Design review of an antibody Fv against Serratia YmgB/AriR

The target is the biofilm development protein YmgB/AriR from Serratia: MIDYSLYGLDNKDVELYREQIYNLVGKSVVQVLSSSKPITKQNILAYLIKEVERQPEDYCQKLHRAAIEVIGVSGR

The starting Fv, numbered sequentially along its heavy chain (HC) and light chain (LC), is: VH: QVQLQESGPGLVKPSQTLSLTCSFSGFSLSDLLVEVGWIRQPSGKGLEWLAHILATGTKYYNPSLKSRLTISKDTSKNQVSLKITSVTAADTAVYFCAHYFLLARGEYYWGQGTLVTVSS VL: DIQMTQSTSSLSASVGDRVTITCRASQSVSNRLNWYQQKPGKAVKLLIYYASHLQSGVPSRFSGSGSGTDYTLTISSLQQEDFATYFCQQAHRFPRTFGQGTKLEIK

A model of the two together, with the target as the first chain:
Amino acid sequence: MIDYSLYGLDNKDVELYREQIYNLVGKSVVQVLSSSKPITKQNILAYLIKEVERQPEDYCQKLHRAAIEVIGVSGR
Amino acid sequence: QVQLQESGPGLVKPSQTLSLTCSFSGFSLSDLLVEVGWIRQPSGKGLEWLAHILATGTKYYNPSLKSRLTISKDTSKNQVSLKITSVTAADTAVYFCAHYFLLARGEYYWGQGTLVTVSS
Amino acid sequence: DIQMTQSTSSLSASVGDRVTITCRASQSVSNRLNWYQQKPGKAVKLLIYYASHLQSGVPSRFSGSGSGTDYTLTISSLQQEDFATYFCQQAHRFPRTFGQGTKLEIK
Repeated sequence: MIDYSLYGLDNKDVELYREQIYNLVGKSVVQVLSSSKPITKQNILAYLIKEVERQPEDYCQKLHRAAIEVIGVSGR
Repeated sequence: QVQLQESGPGLVKPSQTLSLTCSFSGFSLSDLLVEVGWIRQPSGKGLEWLAHILATGTKYYNPSLKSRLTISKDTSKNQVSLKITSVTAADTAVYFCAHYFLLARGEYYWGQGTLVTVSS
Repeated sequence: DIQMTQSTSSLSASVGDRVTITCRASQSVSNRLNWYQQKPGKAVKLLIYYASHLQSGVPSRFSGSGSGTDYTLTISSLQQEDFATYFCQQAHRFPRTFGQGTKLEIK
């Protein structure tokens, strides 16, 4: 169970965050492929981590950090 | 139990390269959410962040020192290394390595530090 | 770069006192602000992460508060073992940056 409050997000809105996180992950897959890199957990995380630093809005930063946890803990 | 141990030369002459190694246990660089960083503290002064390396391979450097710093990892040995080229007396400090869990889960651990003195 | 300022370099206090240490960032760090304790000869210890979350094993007399650019560490009833230097650190952007530290001394 992800505690979204650690990312400054309200745990009451889990369904909204989940959909937005899935969209960010989908974008990351497209971007990794566009860079001629294989789709791996490592390459997806490297992309998302760099994107956190580029986000101008605090909400978007929070979502990217939550997406990083979702991917980082998935599959093990 | 997470543990980190710094290893360094103790004494380095000016203009040489300072090499530091962080050996750790209780976590692995195969966990892609792990990052390891280096911080230093000159005697009686504050903490200065030097570099981080993430398990994904992404590296971040203090921009004021970037041209002299190289951080690297050896996943099979559970080690992270830092090199600082062209050292001067200003590089005399206690050097710490620290484990950070990228996602702020409140499990941040520091080594006890190793003193490096730059002197003729 | 985000500059972190601890305007007070030292404080004198007695056991039992309530102590407040402040930290100001040059731009918002969105609560990605840590507090550390350092004693001579000891490893640096994380006290507070994400501005207000208490690290496991840290006594409940420690608390953190603030938002945006202004953050505070509070010790509600100072103990003998709390005399140390306290640093804030932002984790919002690279490069990571620390405040200069506030040394808490025996009055």

Every structure and verdict here reflects how a predictive model sees the interface, and none comes from a laboratory measurement.

Round 1 makes the replacement LC H92->R in CDR-L3, and predicted binding deteriorates. A compact, mostly neutral ring becomes a long, positively charged side chain. Neither the starting design nor the variant can be placed reliably on the target, so no contact explains the loss. The starting design remains the incumbent, the best design so far.

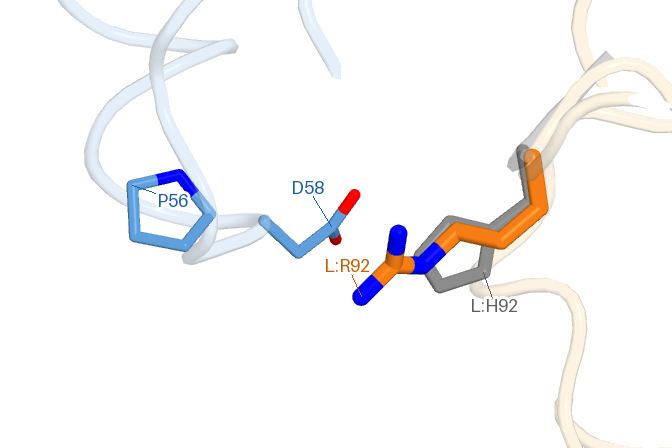
LC H92->R near target P56 and D58, with the old binder laid onto the new pose, the old side chain gray, the new one orange and target residues blue. Each close-up shows one of several predicted models, with close polar atoms joined by dashes; the description keeps to bonds found in a majority of the models.

Round 2 tries LC H53->Y in CDR-L2. Predicted verdict: a loss. Tyrosine offers a larger aromatic surface and a hydroxyl, but the binding mode stays uncertain and neither feature can be assigned a partner. The replacement is dropped.

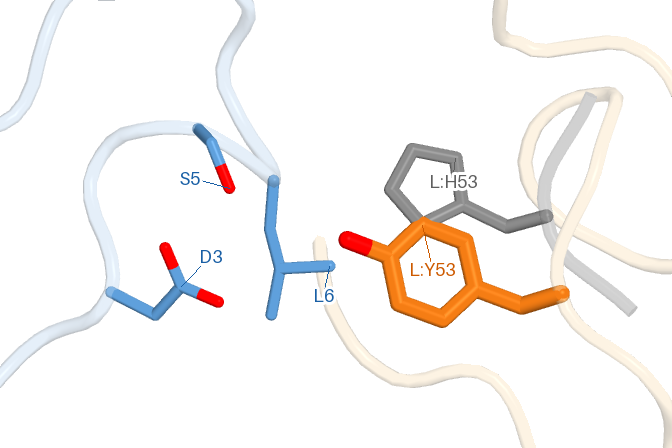
LC H53->Y beside target D3, S5 and L6.

In round 3, the computed binding call for HC R105->N, LC S30->R and LC F94->L is a loss. Together they remove a positive charge from CDR-H3, add one to CDR-L1 and take an aromatic ring out of CDR-L3. With no dependable pose, the cause is unresolved, and the incumbent stands.

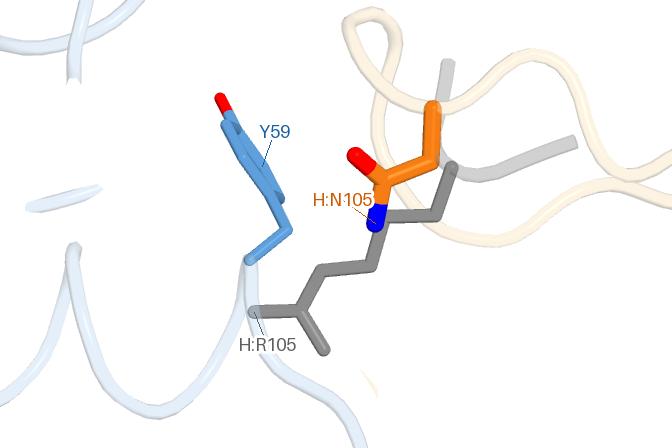
HC R105->N near target Y59, with the old binder superimposed on the new pose.

Round 4 pairs HC R105->H with LC R32->S, and modelled binding weakens. Arginines in CDR-H3 and CDR-L1 give way to shorter, largely uncharged side chains. The Fv still has no settled position from which to judge either change, and neither is kept.

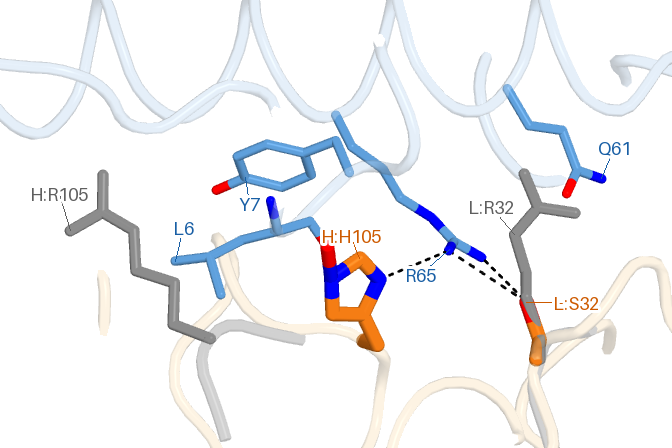
HC R105->H and LC R32->S with target L6, Y7, Q61 and R65, the old binder laid onto the new pose.

Round 5 tests HC L102->F in CDR-H3. The predicted verdict is a loss. The position stays hydrophobic but takes on a broader, more rigid side chain. The complex is too uncertain to show whether that shape is the problem, and leucine stays.

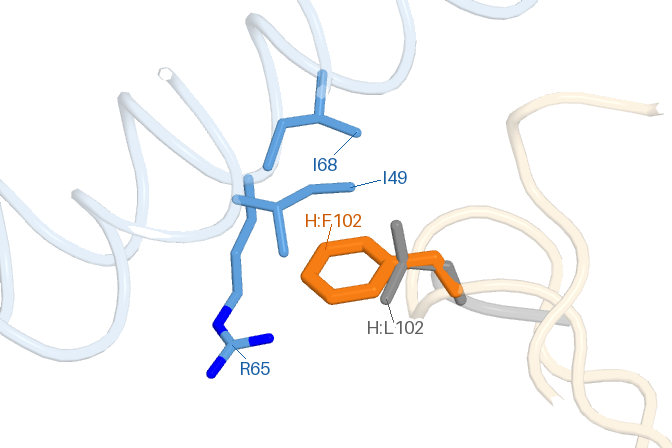
HC L102->F among target I49, R65 and I68.

For HC T56->H in round 6, the predicted call is a loss. This puts a bulkier imidazole in place of a small hydroxyl-bearing residue in CDR-H2. Again there are no trustworthy contacts to interpret, and the starting design is still the incumbent.

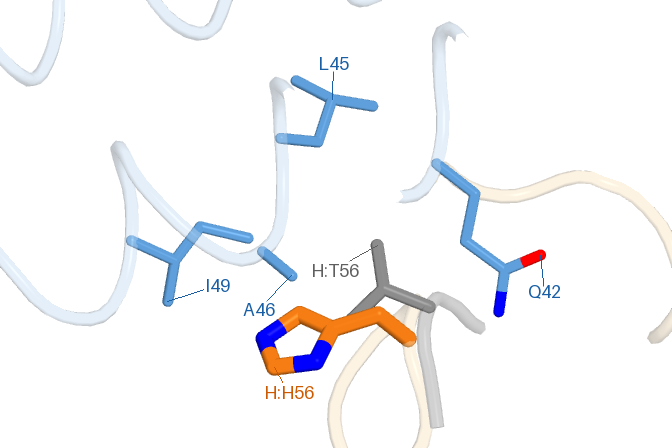
HC T56->H near target Q42, L45, A46 and I49.

Round 7 combines LC Y50->F, LC H53->Y and LC A91->D, and predicted binding improves. The Fv now adopts a well-defined pose. In CDR-L2, LC F50 and Y53 both rest against target L6, while LC D91 in CDR-L3 only grazes target R65.

Two aromatic rings covering a leucine make a plausible hydrophobic anchor. The aspartate may complement the arginine's charge, although no salt bridge appears. Since LC H53->Y lost on its own, the gain seems to need at least one of its companions. All three enter the incumbent.

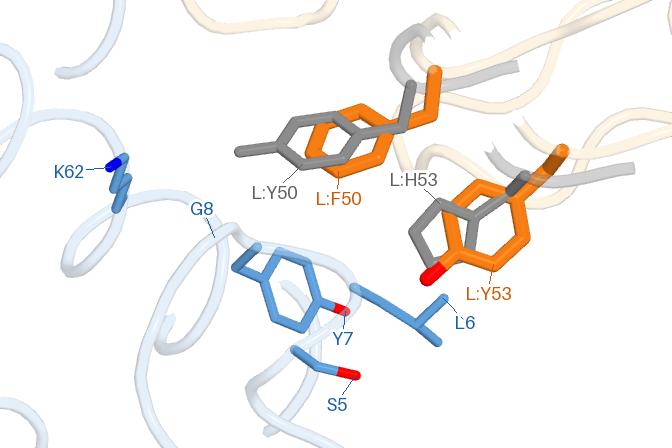
LC Y50->F and LC H53->Y beside target S5, L6, Y7, G8 and K62.

Round 8 tries HC R105->N, LC H92->N and LC R93->Y. Computed verdict: a loss. In the incumbent, HC R105 forms a salt bridge with target E69. LC H92 hydrogen-bonds to target Q61 and makes a backbone hydrogen bond with target R65, while LC R93 bonds to the backbone of target E53 and Q55.

The variant has no reliable pose. Asparagine cannot supply the bridge's charge, and tyrosine lacks arginine's multiple donors, so a disrupted polar network is a likely cause. The individual effects cannot be separated, and the set is discarded.

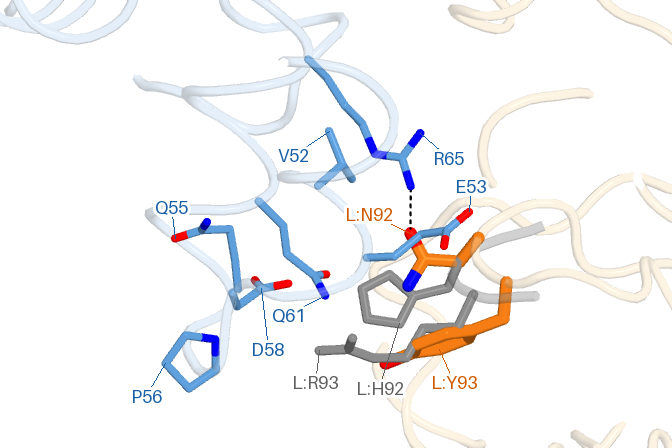
LC H92->N and LC R93->Y with target residues including E53, Q55, Q61 and R65.

In round 9, the modelled call for HC T58->V is a gain. Threonine at this CDR-H2 position makes only marginal contact with target A46 and K50, whereas valine packs against both. Swapping a hydroxyl for a methyl at nearly constant size probably suits the alanine and the hydrocarbon stem of the lysine. Elsewhere, HC T56 gains contact with target L45, and HC L102 with target I68. Valine is carried forward.

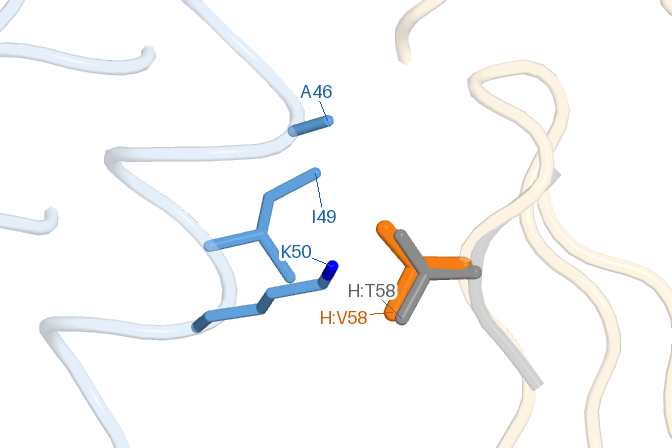
HC T58->V beside target A46, I49 and K50.

After HC Y60->K and LC R32->K in round 10, predicted binding deteriorates sharply. The incumbent's HC Y60 lies against target E53, and its LC R32 packs against target R65 despite their like charges. With the two lysines, the pose becomes uncertain. Flat ring and guanidinium surfaces may provide packing that a flexible lysine cannot, though either replacement could account for the drop. Both are rejected.

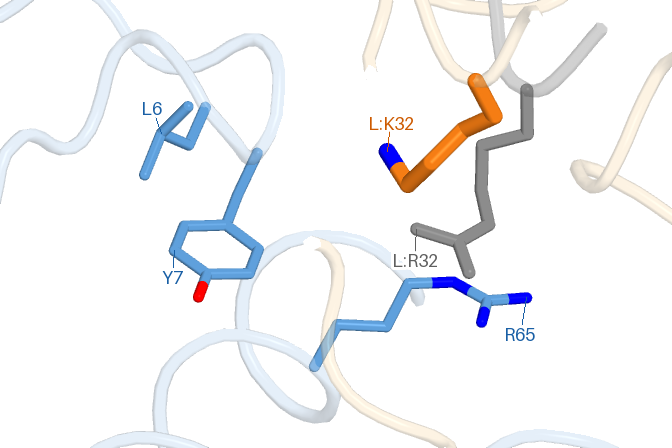
LC R32->K near target L6, Y7 and R65.

Round 11 tests HC E35->G with LC F94->Y. Predicted verdict: a gain. HC position 35, in CDR-H1, has no consistent target contact before or after. LC Y94 keeps the packing and backbone hydrogen bond that phenylalanine makes with target E53.

The differences lie elsewhere: LC R96 gains a salt bridge to target E53, while HC T56 loses its packing with target L45 and HC L103 with target Y7. The benefit may come from a shift in the loops, since contacts at the replaced positions do not explain it. The incumbent takes both replacements.

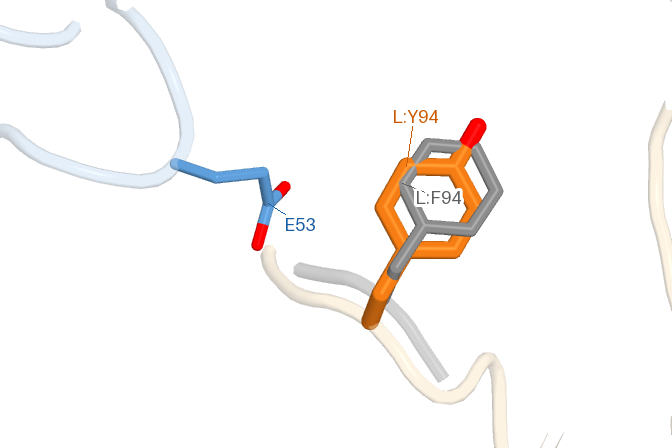
LC F94->Y next to target E53.

The computed call for HC A104->P in round 12 is a gain. Alanine here has no stable contact with the target, but proline reaches target L6 and Y7, bringing this part of CDR-H3 onto the patch that CDR-L2 engages. Its ring probably helps by adding nonpolar surface, and it may also stiffen the loop. Proline joins the incumbent.

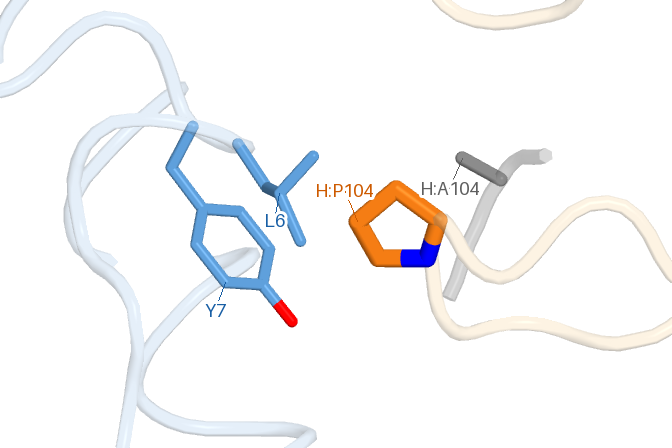
HC A104->P beside target L6 and Y7, with the old binder laid onto the new pose.

Round 13 introduces HC L33->D and LC R93->K, and modelled binding falls steeply. HC L33 in CDR-H1 packs against target G72 and R76, whereas aspartate merely brushes the latter despite its opposite charge. LC K93 loses arginine's hydrogen bonds to the backbone of target E53 and Q55, leaving faint contact with target E53 and Q61.

Its neighbours also lose hydrogen bonds, LC H92 with target Q61 and LC Y94 with target E53. New packing of HC L102 against target I68 and a bond from LC Y53 to target S5 apparently do not compensate. Both altered loops may contribute to the loss, and the incumbent is unchanged.

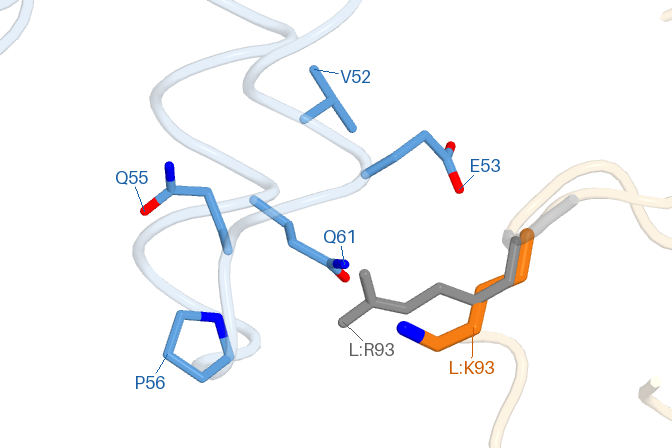
LC R93->K among target V52, E53, Q55, P56 and Q61.

Round 14 tries HC L33->R, HC Y60->R and LC R32->G. The predicted verdict is a large loss. All three original residues provide packing: HC L33 with target G72 and R76, HC Y60 with target E53, and LC R32 with target R65. The variant cannot be positioned with confidence. Repulsion from target R76, the missing aromatic ring and the gap left by glycine are all possible causes. Nothing is carried forward.

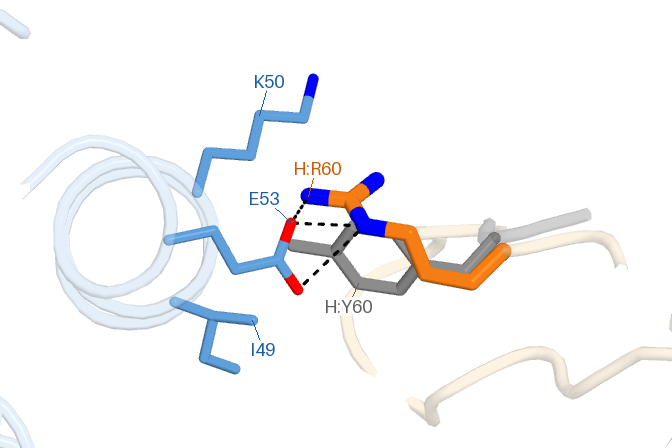
HC Y60->R near target I49, K50 and E53.

For HC L32->Y, HC L103->W and LC S30->W in round 15, the computed call is a large loss. HC Y32 retains leucine's packing with target K41, Q42 and L45 and adds a hydrogen bond to that glutamine. HC W103 keeps contact with target E69 and extends to target Y7. LC W30 lies against target D58, giving up serine's hydrogen bond to it.

HC L33 and T56 also gain packing, with target I68 and I49 respectively, so the contacts do not readily explain so large a drop. Covering a carboxylate while removing its bonding partner could be costly, as could fitting in three bulky side chains. The incumbent holds.

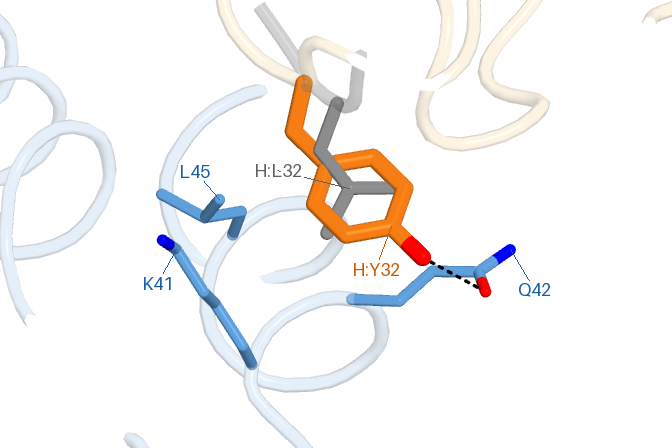
HC L32->Y beside target K41, Q42 and L45.

With HC V58->S in round 16, predicted binding deteriorates. Valine's packing against target A46 and K50 shrinks to a glancing contact with the alanine. Serine and threonine both fare worse than valine here, which suggests that the site prefers a nonpolar branch to a hydroxyl. Valine stays.

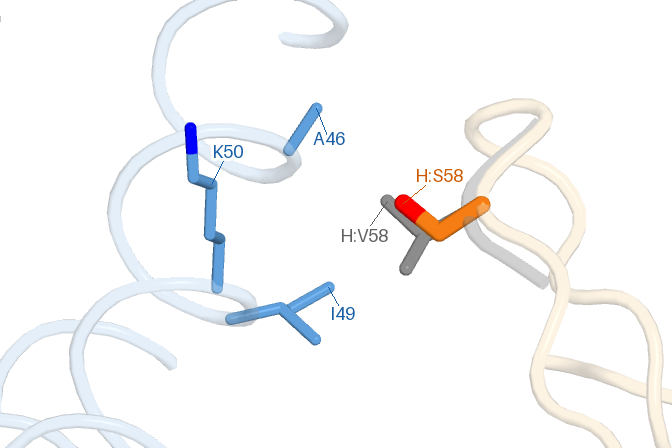
HC V58->S beside target A46, I49 and K50.

Round 17 tests HC L103->H, HC P104->W and LC Y94->N. Modelled verdict: a loss. HC H103 still packs against target E69, but HC W104 keeps only target Y7 of proline's two partners. LC N94 hardly reaches target E53, where tyrosine has both packing and a backbone bond.

HC R105 also loses its salt bridge to target E69. That and the reduced cover of target L6 may outweigh the other shifts, in which HC T56 meets target I49, HC L102 meets target I68 and LC R96 no longer sits near the like-charged target R65. None of the three is adopted.

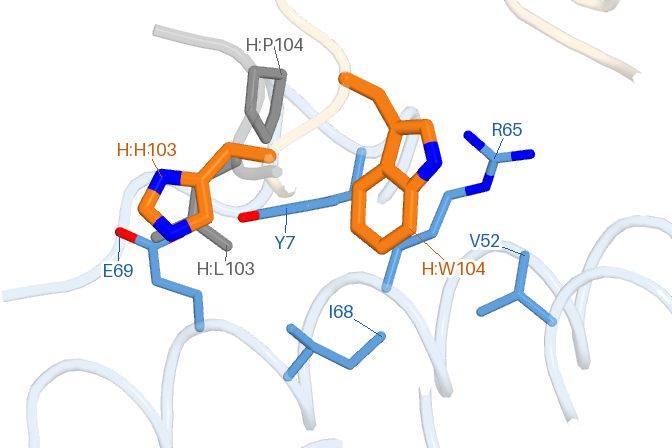
HC P104->W and HC L103->H with target Y7, V52, R65, I68 and E69, the old binder laid onto the new pose.

In round 18, the predicted call for LC Y94->N alone is essentially no change. Asparagine preserves the packing and backbone hydrogen bond with target E53, so an aromatic ring appears unnecessary here. This points to the CDR-H3 replacements, alone or in combination with this one, as the source of the preceding loss. The incumbent keeps tyrosine.

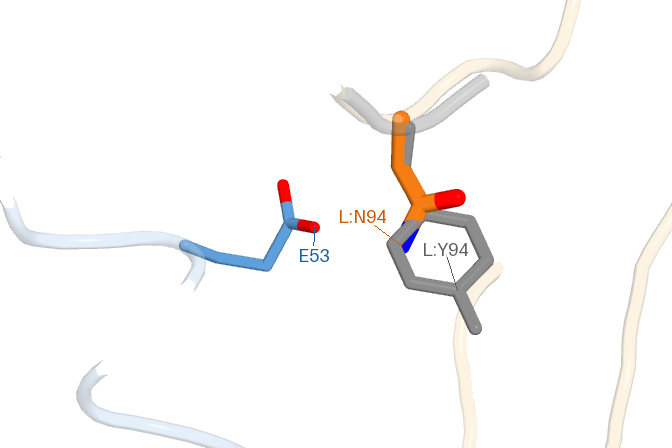
LC Y94->N next to target E53.

The best design overall is the incumbent established in round 12: VH: QVQLQESGPGLVKPSQTLSLTCSFSGFSLSDLLVGVGWIRQPSGKGLEWLAHILATGVKYYNPSLKSRLTISKDTSKNQVSLKITSVTAADTAVYFCAHYFLLPRGEYYWGQGTLVTVSS VL: DIQMTQSTSSLSASVGDRVTITCRASQSVSNRLNWYQQKPGKAVKLLIYFASYLQSGVPSRFSGSGSGTDYTLTISSLQQEDFATYFCQQDHRYPRTFGQGTKLEIK

It carries HC E35->G, T58->V and A104->P, together with LC Y50->F, H53->Y, A91->D and F94->Y. Its predicted binding is far better than that of the starting design, and its interface is modelled with confidence.

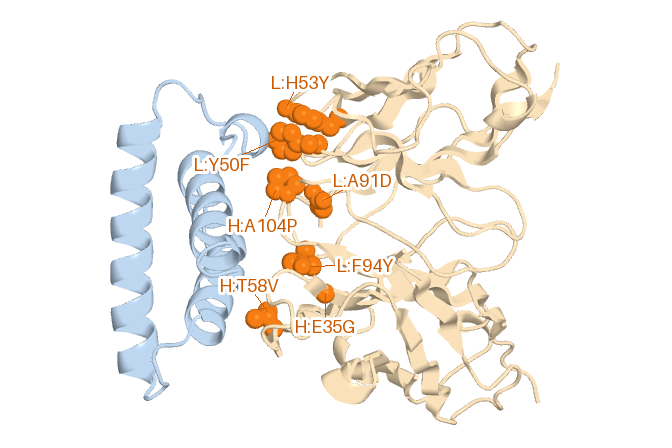
The whole final complex, with the target pale blue, the binder pale orange and side chains that differ from the start shown as orange spheres.

The predictions favor closely fitting nonpolar cover on two parts of this target. Around target L6 and Y7, that means aromatic residues at LC 50 and 53 and proline at HC 104. Along the helical face from target K41 to K50, it means leucines at HC 32, 54 and 102 and valine at HC 58, with HC T56 adding packing and a backbone hydrogen bond. The valine and proline have the clearest support, as each gains on its own.

The favored polar contacts are salt bridges from HC D31 to target R76 and HC R105 to target E69, plus hydrogen bonds from LC S30 to target D58, LC H92 to target Q61 and LC R93 to the backbone of target E53 and Q55. HC L33, HC Y60 and LC R32 are worth retaining for their packing, while LC 94 accepts either tyrosine or asparagine.

The predictions disfavor small hydroxyl side chains at HC 58. Less certainly, because the evidence comes from combined replacements, they also disfavor lysine in place of LC R32 or R93, charged residues at HC 33 or 60 even opposite a complementary charge, and bulky aromatics added together at HC 32, HC 103 and LC 30.